# Side-chain swaps in a minibinder against flagellar FliJ

The target was the flagellar FliJ protein from Gammaproteobacteria.

Target sequence: MKKRSQRLQKIVALAEAEERNLGILTGRSQGLLNEEKTRLGELNAYRQSYAQKAGFSTELSSAHLKDYQRFLARLDQAVRAQQQVVLNCEQSAEMHRRRWMVKRQRVDSLERVQERYHKQEQQDAERAEQRELDDLPNAPEIYSEDP

Starting binder sequence: MSEAFRLMKEALDLFFRLDEDDGPTREEIDEAIRRVEEMIEEAEREGPDSPSARPAAELIREVLAAIKRFRR

The two are predicted to dock like this:
């Protein structure tokens, strides 16, 4: 029968694979979130620049005023749509991060159990080896093991 | 920045500059229109990548139409 640490190996390997996959998803979702936040910031700045020009200067001709107001209204709609995209990305990134953290904790727990089994198995093997050495025909009676 | 946002910014900037004292010449306007139209067509051949791409293209075309009305 296989040792405990070896029997646990398949479970550890499966948990590690799942943790790595969720780590990749988390990284991708954070990257997408950062990109959409940057786009929102640029869109806001652009919208604000043109709204300020209209507010401080009336150099636009009356022929363009309706077009200008219509385009700014459409730009406001684009900003609101991008805000919703960012919110959705934030929720997705947080969901992946939480799932990843749970799986990371499980991997850590399983690896600690496996290491304890391995250390115990190593100690058992060392004790068995020491008993064999103590049983050798020419072993002097005056030797003792250190602590 | 996305290509759609960059093109939208260029079109709106051009529209706003039509009233500036030191604004673009007619030749500069025509070249800018041609350039933006080529880039929209190229972007549409590649297909939309995001939910905001089609509304941006629609706004860009509306802006270019307004610019064309003014340059007459």
């Amino acid at each position: 029968m296989k040792k405990r640490s070896q029997r646990l190996q398949k479970i550890v390997a499966l948990a590690e694979a799942e943790e790595r996959n969720l780590g990749i998803l988390t990284g991708r979702s954070q990257g997408l979130l950062n990109e959409e936040k940057t786009r929102l910031g640029e869109l806001n700045a652009y919208r604000q620049s043109y709204a300020q020009k209209a507010g401080f200067s009336t150099e636009l001709s009356s022929a363009h005023l309706k077009d200008y107001q219509r385009f700014l209204a459409r730009l406001d709609q684009a900003v609101r749509a991008q805000q919703q995209v960012v919110l959705n990305c934030e929720q997705s990134a947080e969901m992946h991060r939480r799932r990843w953290m749970v799986k990371r904790q499980r991997v850590d727990s399983l690896e600690r159990v496996q290491e304890r089994y391995h250390k115990q198995e190593q100690q058992d093997a060392e004790r068995a080896e020491q008993r064999e050495l103590d049983d050798l025909p020419n072993a002097p009676e005056i030797y003792s093991e250190d602590p | 920045m996305s290509e759609a946002f960059r093109l939208m910014k260029e079109a709106l900037d051009l529209f706003f500059r039509l009233d500036e004292d030191d604004g673009p010449t007619r030749e500069e306007i025509d070249e800018a229109i041609r350039r933006v139209e080529e880039m929209i067509e190229e972007a549409e051949r590649e297909g939309p990548d995001s939910p905001s791409a089609r509304p941006a293209a629609e706004l860009i075309r509306e802006v270019l139409a307004a610019i064309k009305r003014f340059r007459r």

Every structure and binding outcome described here was predicted by computation, and none was measured.

1. The starting design served as the baseline for F16Y/D19E/R69M. On binder helix 1, F16 lay against target Y50, K53, L60 and Y68, while D19 touched target L60 and hydrogen-bonded to H64. On helix 3, R69 formed a salt bridge with target D67, close to the like charge of R70. The variant was predicted to bind far more weakly and could not be placed reliably on FliJ. An added hydroxyl, a longer acid or the missing salt bridge could each have been responsible.

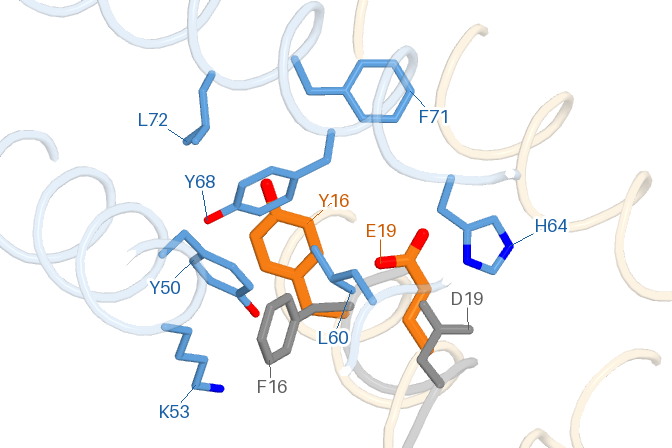
F16Y and D19E laid onto the baseline pose, with old side chains in gray, new ones in orange and target residues, including Y50, K53, H64 and Y68, in blue. Dashes in these pictures mark polar contacts in a single prediction; some don't hold up in repeat predictions, and the text doesn't count them.

2. L18N/F70A changed two binder residues near target H64: L18 on helix 1 only grazed it, and F70 on helix 3 rested against it. Predicted binding was greatly reduced, with no dependable model of the complex. Both swaps removed hydrophobic bulk, which may have loosened the binder's own helical bundle as well as its hold on the histidine.

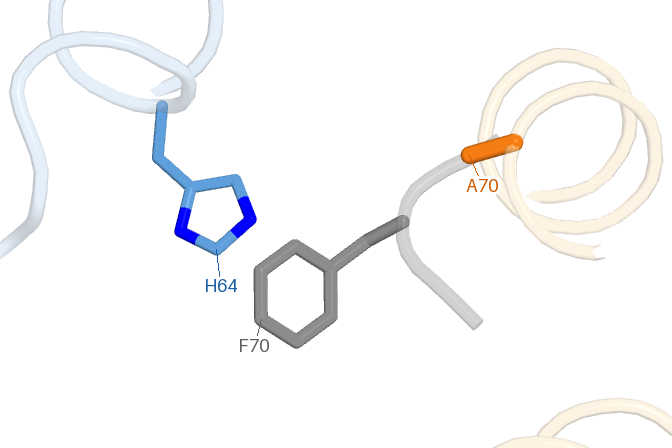
F70A laid onto the baseline pose beside target H64.

3. In L12I/L59R, the swaps fell on binder L12, which contacted target Y46 and F71 from helix 1, and binder L59, which met target F71 and R74 from helix 3. This was a much poorer predicted binder, and its position on the target was uncertain. Arginine plausibly put an unwelcome positive charge beside target R74, although the branched isoleucine may also have fitted badly between the aromatic rings.

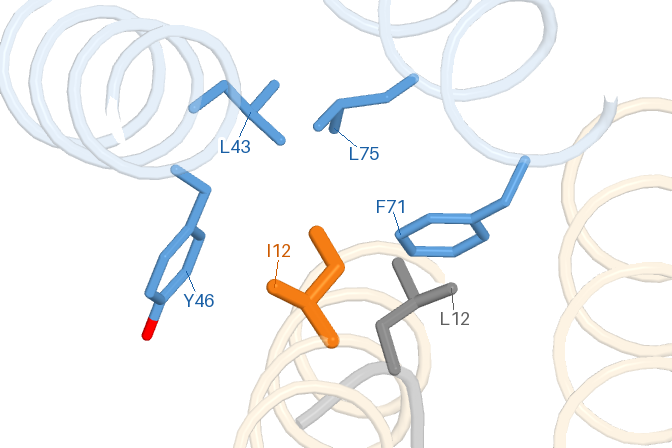
L12I among target L43, Y46, F71 and L75.

4. The single swap D13K reversed the charge of a helix 1 residue that hydrogen-bonded to target Y50. Predicted binding was sharply reduced, and no trustworthy arrangement of the two chains emerged. A lysine side chain cannot accept a hydrogen bond as aspartate does, and it might also have been repelled by target K53. The position seemed to suit a short polar acceptor.

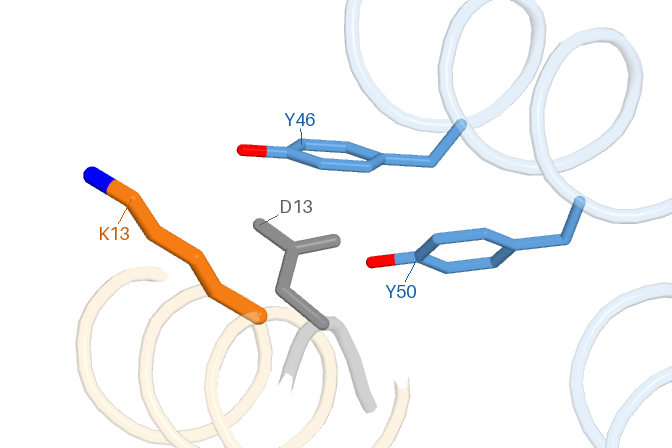
D13K next to target Y46 and Y50.

5. R72S shortened the binder's C-terminal residue, which had no consistent contact with FliJ. Predicted binding was essentially unchanged, and the swap was not kept. Serine found no regular partner either, although binder D13 gained a hydrogen bond to target Y46. The arginine side chain at this loose end probably contributed little.

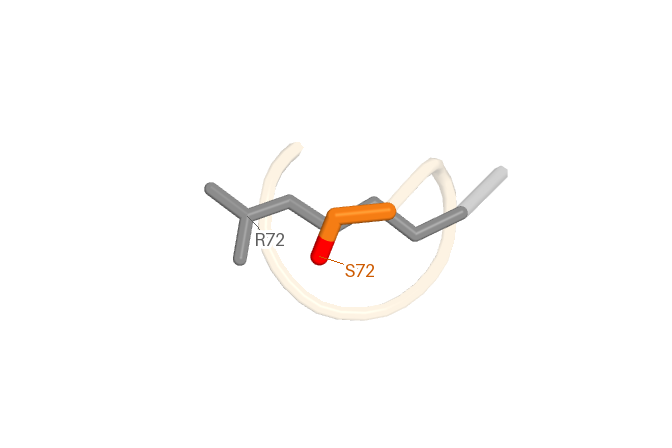
R72S, with no target residue near enough to be drawn.

6. D19G removed the helix 1 side chain that touched target L60 and hydrogen-bonded to H64. The variant was predicted to bind about as tightly as the baseline, which stayed in place. Glycine made no lasting contact, while the bond from binder D13 to target Y46 appeared again. The aspartate's contacts were apparently dispensable, perhaps because an exposed hydrogen bond offers little advantage over one to water.

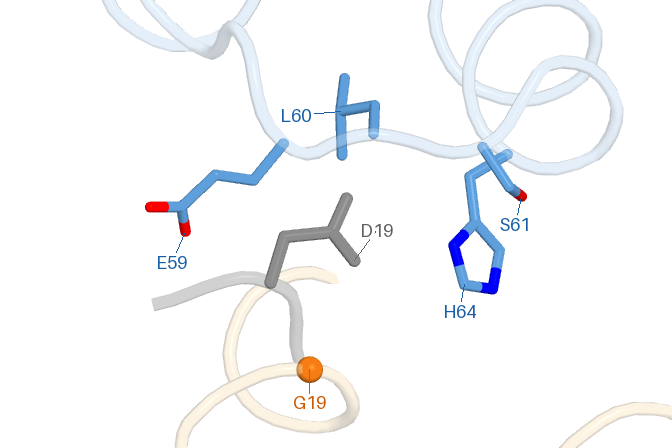
D19G near target E59, L60, S61 and H64.

7. Binder V63, on helix 3, sat against target F71, and V63F gave it an aromatic ring of its own. The result was a far poorer predicted binder with no well-defined placement. Aromatic rings can pair favorably when there is room, but valine probably filled the available space already, leaving phenylalanine to crowd the target or the neighboring binder helix.

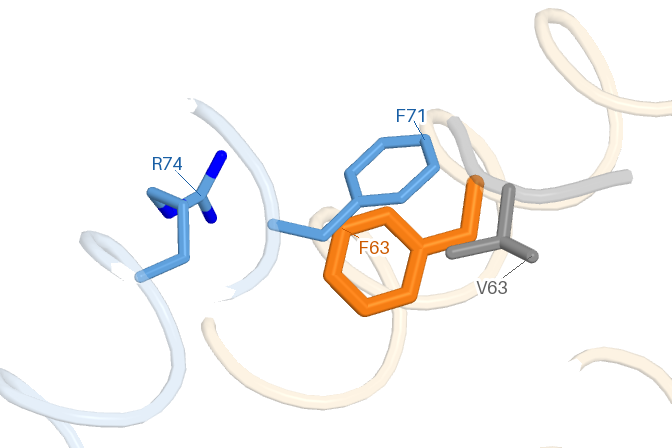
V63F laid onto the baseline pose by target F71 and R74.

8. F5I/K9L altered the early turns of binder helix 1, where F5 contacted target E42, L43 and Y46, and K9 lay along target Y46. This variant was predicted to bind much more weakly, and its contacts could not be read with confidence. The two aliphatic side chains may have fitted poorly around the tyrosine, or the lysine's charge may have been useful near target E42. Neither swap was tested alone.

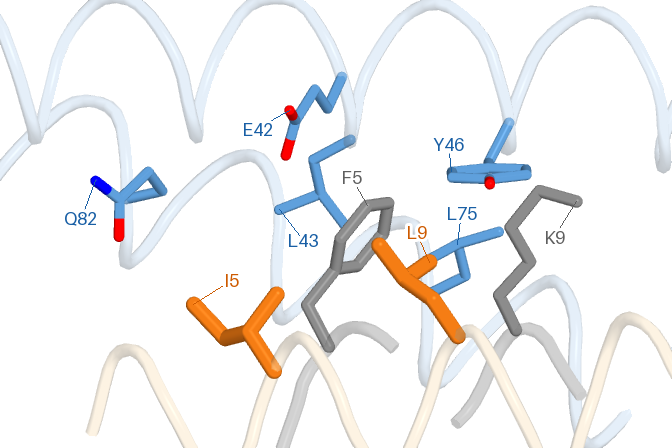
F5I and K9L with target E42, L43, Y46, L75 and Q82.

9. S52N lengthened a residue at the start of binder helix 3 that only brushed target R39. It left predicted binding about the same and was not carried forward. The asparagine hydrogen-bonded to target Q82, binder L12 reached target L75, and binder D13 bonded to target Y46. These added contacts brought no evident benefit, a reminder that a new interaction in a model need not make a better design.

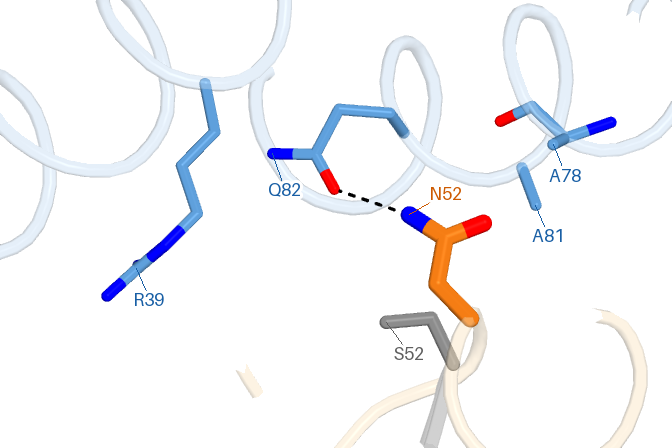
S52N near target R39, A78, A81 and Q82.

10. F5N/F16Y replaced two phenylalanines on binder helix 1, the first lying against target E42, L43 and Y46 and the second against target Y50, K53, L60 and Y68. Predicted binding was severely reduced, leaving no credible bound structure. F16Y had also been part of variant 1, which suggested that a hydroxyl on the ring's tip was hard to accommodate, though neither variant isolated it.

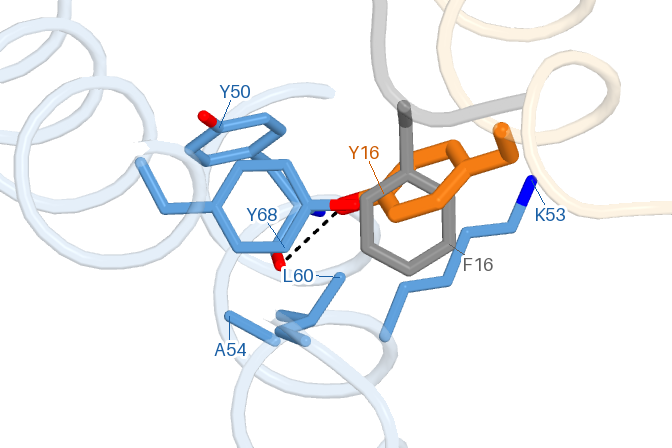
F16Y among target Y50, K53, A54, L60 and Y68.

11. F5D/F15D put aspartates on helix 1 in place of binder F5, next to target E42, L43 and Y46, and binder F15, which nestled among target H64, D67, Y68 and F71. The variant was a much poorer predicted binder, and the model did not settle on a binding mode. Burying a charge among aromatic rings is costly, and target E42 and D67 could have repelled the new acids.

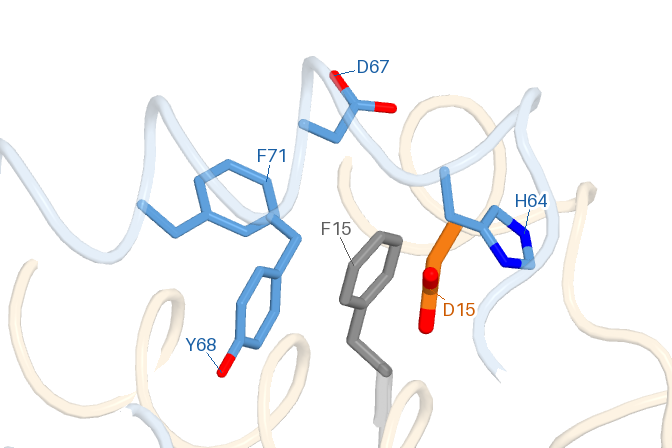
F15D laid onto the baseline pose among target H64, D67, Y68 and F71.

12. M1R/E62L changed the binder's first residue, which touched target E42, and a helix 3 glutamate that formed salt bridges with target R70 and R74. It was predicted to bind far more weakly, with no reliable interface to inspect. Leucine may have been a poor neighbor for the charged ends of those arginines, but an effect of M1R could not be excluded.

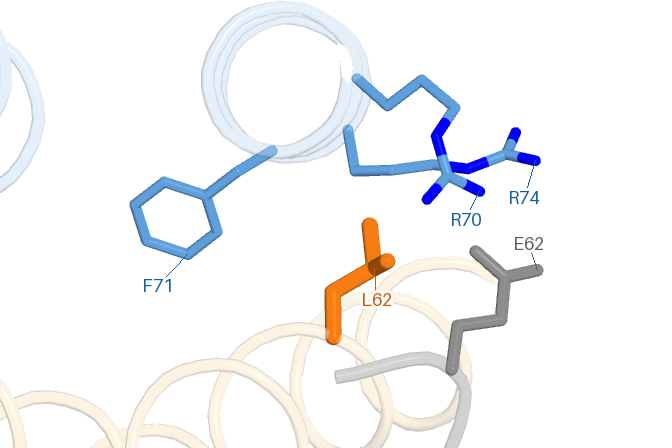
E62L beside target R70, F71 and R74.

13. F16L/D19Q revisited binder F16, set against target Y50, K53, L60 and Y68, and binder D19, beside target L60 and H64. Predicted binding was improved, and this variant became the baseline. L16 retained the contacts with target Y50, K53 and Y68, while Q19 leaned on Y68 and hydrogen-bonded to it. Elsewhere, binder D13, P55 and E58 picked up target Y46, Q77 and R74, respectively, whereas binder F15, E62 and A66 lost interactions with target D67, R70 and F71. A smaller hydrophobe and a neutral amide may together have let the binder settle more comfortably.

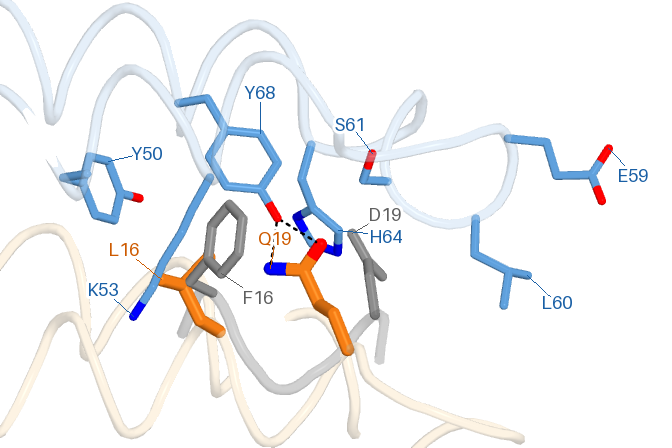
F16L and D19Q with target residues including Y50, K53, L60, H64 and Y68.

14. P55I replaced a proline early in binder helix 3 that contacted target Q77 and A78. The variant was predicted to bind more tightly and took over as the baseline. Isoleucine kept the same partners. Binder F15, Q19 and S52 gained contact with target D67, H64 and Q82, respectively, while binder P51 and E58 parted from target V85 and R74. Isoleucine probably covered the surface over the small alanine more fully, and restoring a backbone NH may have steadied the helix.

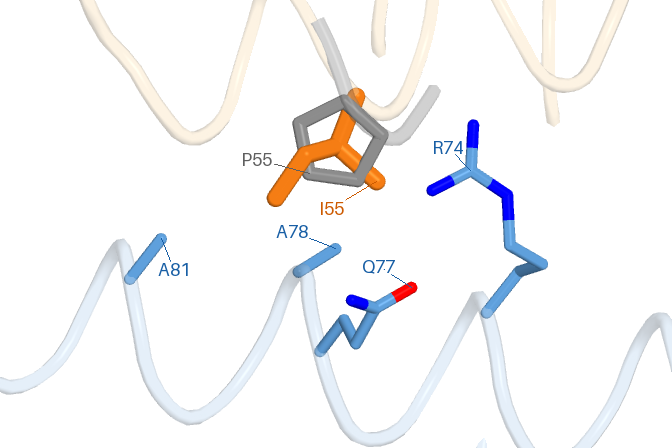
P55I facing target R74, Q77, A78 and A81.

15. L16P/L59N/A66I involved both contacting helices. Binder L16 touched target Y50, K53 and Y68, binder L59 met target F71, R74 and L75, and binder A66 lay against target F71 in this baseline's model. Predicted binding was greatly reduced, and the complex was too uncertain to interpret. Proline could have disrupted helix 1, asparagine could have spoiled a hydrophobic contact, and isoleucine could have crowded the target's ring.

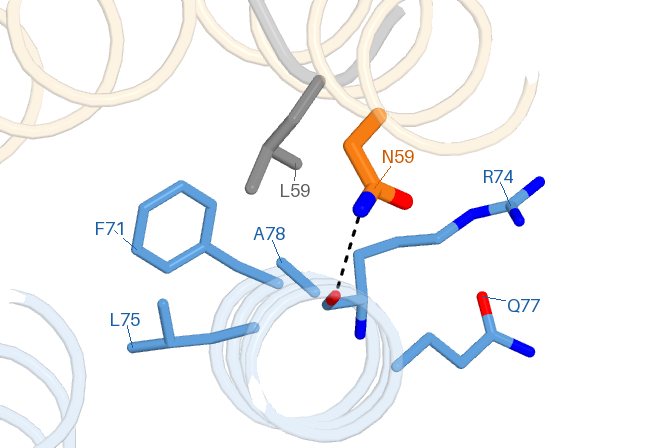
L59N near target F71, R74, L75, Q77 and A78.

16. Before S2T/F5N/Q19I, binder S2 skimmed target R39, binder F5 rested on that same arginine, and binder Q19 touched target H64. The variant was neither a better nor a poorer predicted binder, so the baseline stood. T2 contacted target R39, I19 met target L60 and H64, and N5 had only a glancing contact with target L43. The ring at position 5 was apparently not essential here, though the other swaps may have offset its loss. This added to the suspicion of F16Y in variant 10.

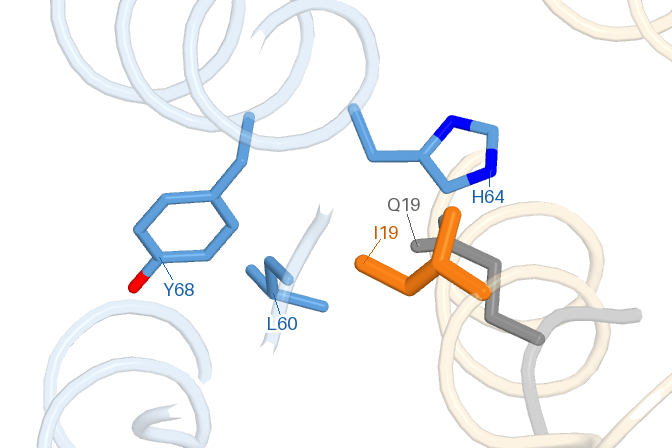
Q19I beside target L60, H64 and Y68.

17. F70Y added a hydroxyl to the helix 3 ring that lay against target H64. Predicted binding was effectively unchanged, and phenylalanine was retained. Tyrosine preserved the histidine contact, although the model lacked a salt bridge from binder E62 to target R70, an interaction that came and went between predictions. The ring presumably did the same job with or without the hydroxyl.

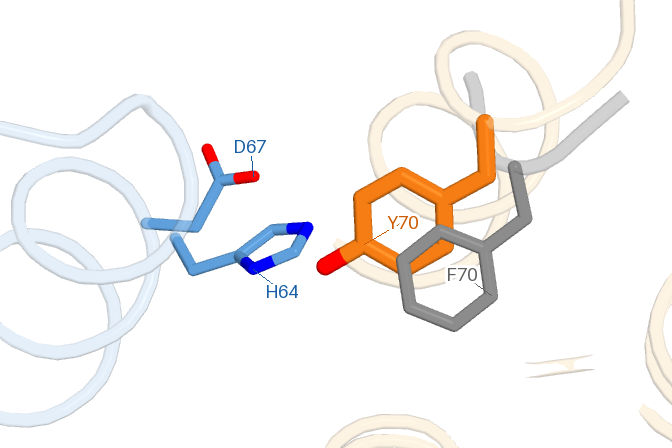
F70Y next to target H64 and D67.

18. S2P/D13N/E62S changed binder S2, in marginal contact with target R39; binder D13, hydrogen-bonded to target Y46; and binder E62, salt-bridged to target R70 and R74. This was a better predicted binder, and all three swaps entered the baseline. P2 rested on target R39, N13 both bonded to and lay against target Y46, and S62 sat close to target F71 and R74. Binder K9 gained a salt bridge with target E42, binder M8 moved from target L75 to L43, and binder L12 lost target F71 and L75. The smaller serine may have permitted a shift that outweighed the lost salt bridges, but no single swap could be credited.

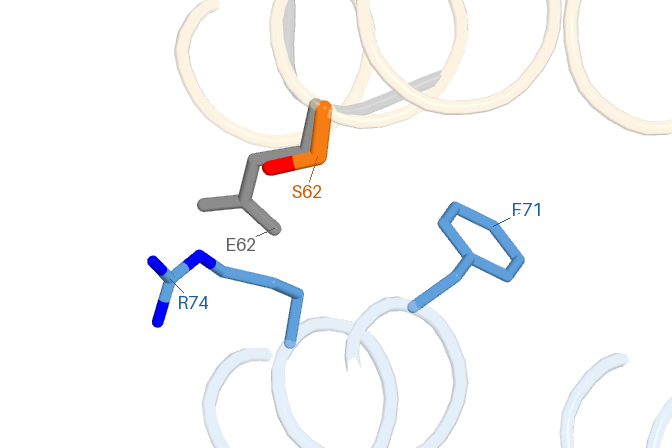
E62S by target F71 and R74, with the old binder laid onto the new pose.

19. P2N exchanged the proline in the binder's N-terminal loop, which contacted target R39. The variant was predicted to bind about as tightly as the baseline, and proline stayed. Asparagine touched the same arginine, suggesting that this contact did not depend on proline's rigid ring.

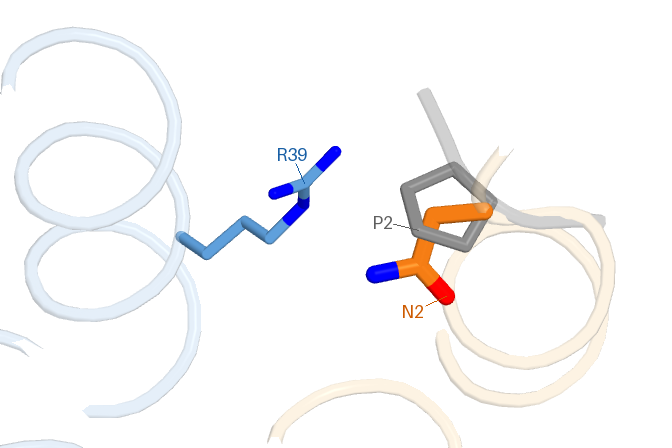
P2N beside target R39.

The best design overall was variant 18, which carried S2P/D13N/F16L/D19Q/P55I/E62S. It was a far better predicted binder than the starting design, and its interface was modelled with confidence.

Final binder sequence: MPEAFRLMKEALNLFLRLQEDDGPTREEIDEAIRRVEEMIEEAEREGPDSPSARIAAELIRSVLAAIKRFRR

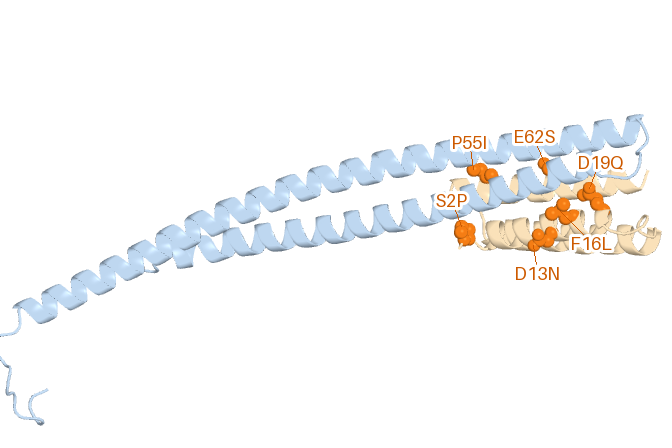
The whole final complex, with the target in pale blue, the binder in pale orange and side chains that differ from the start as orange spheres.

The predictions favored a largely hydrophobic face built from two binder helices. On helix 1, L12, F15 and L16 covered the target's aromatic patch of Y46, Y50, Y68 and F71. Neutral amides suited its rim, with binder N13 hydrogen-bonding to target Y46 and binder Q19 to target Y68, although position 19 also tolerated glycine and isoleucine. Nearer the N terminus, binder F5 and M8 met target L43, and binder K9 paired with target E42.

On helix 3, the models favored aliphatic side chains at binder positions 55 and 59, over target L75, A78 and A81. P55I was the only swap that improved predicted binding when made alone. Compact residues at binder positions 62, 63 and 66 surrounded target F71, and salt bridges from position 62 were not required. Either phenylalanine or tyrosine served at binder position 70, while single swaps at 2, 52 and 72 made little difference.

The clearest things to avoid, according to the predictions, were lysine at binder position 13 and a bulky ring at 63, each tested alone. Combined swaps argued less directly against tyrosine or proline at 16, an acid at 15, polar or charged residues at 59, and stripping hydrophobic bulk from 18 and 70.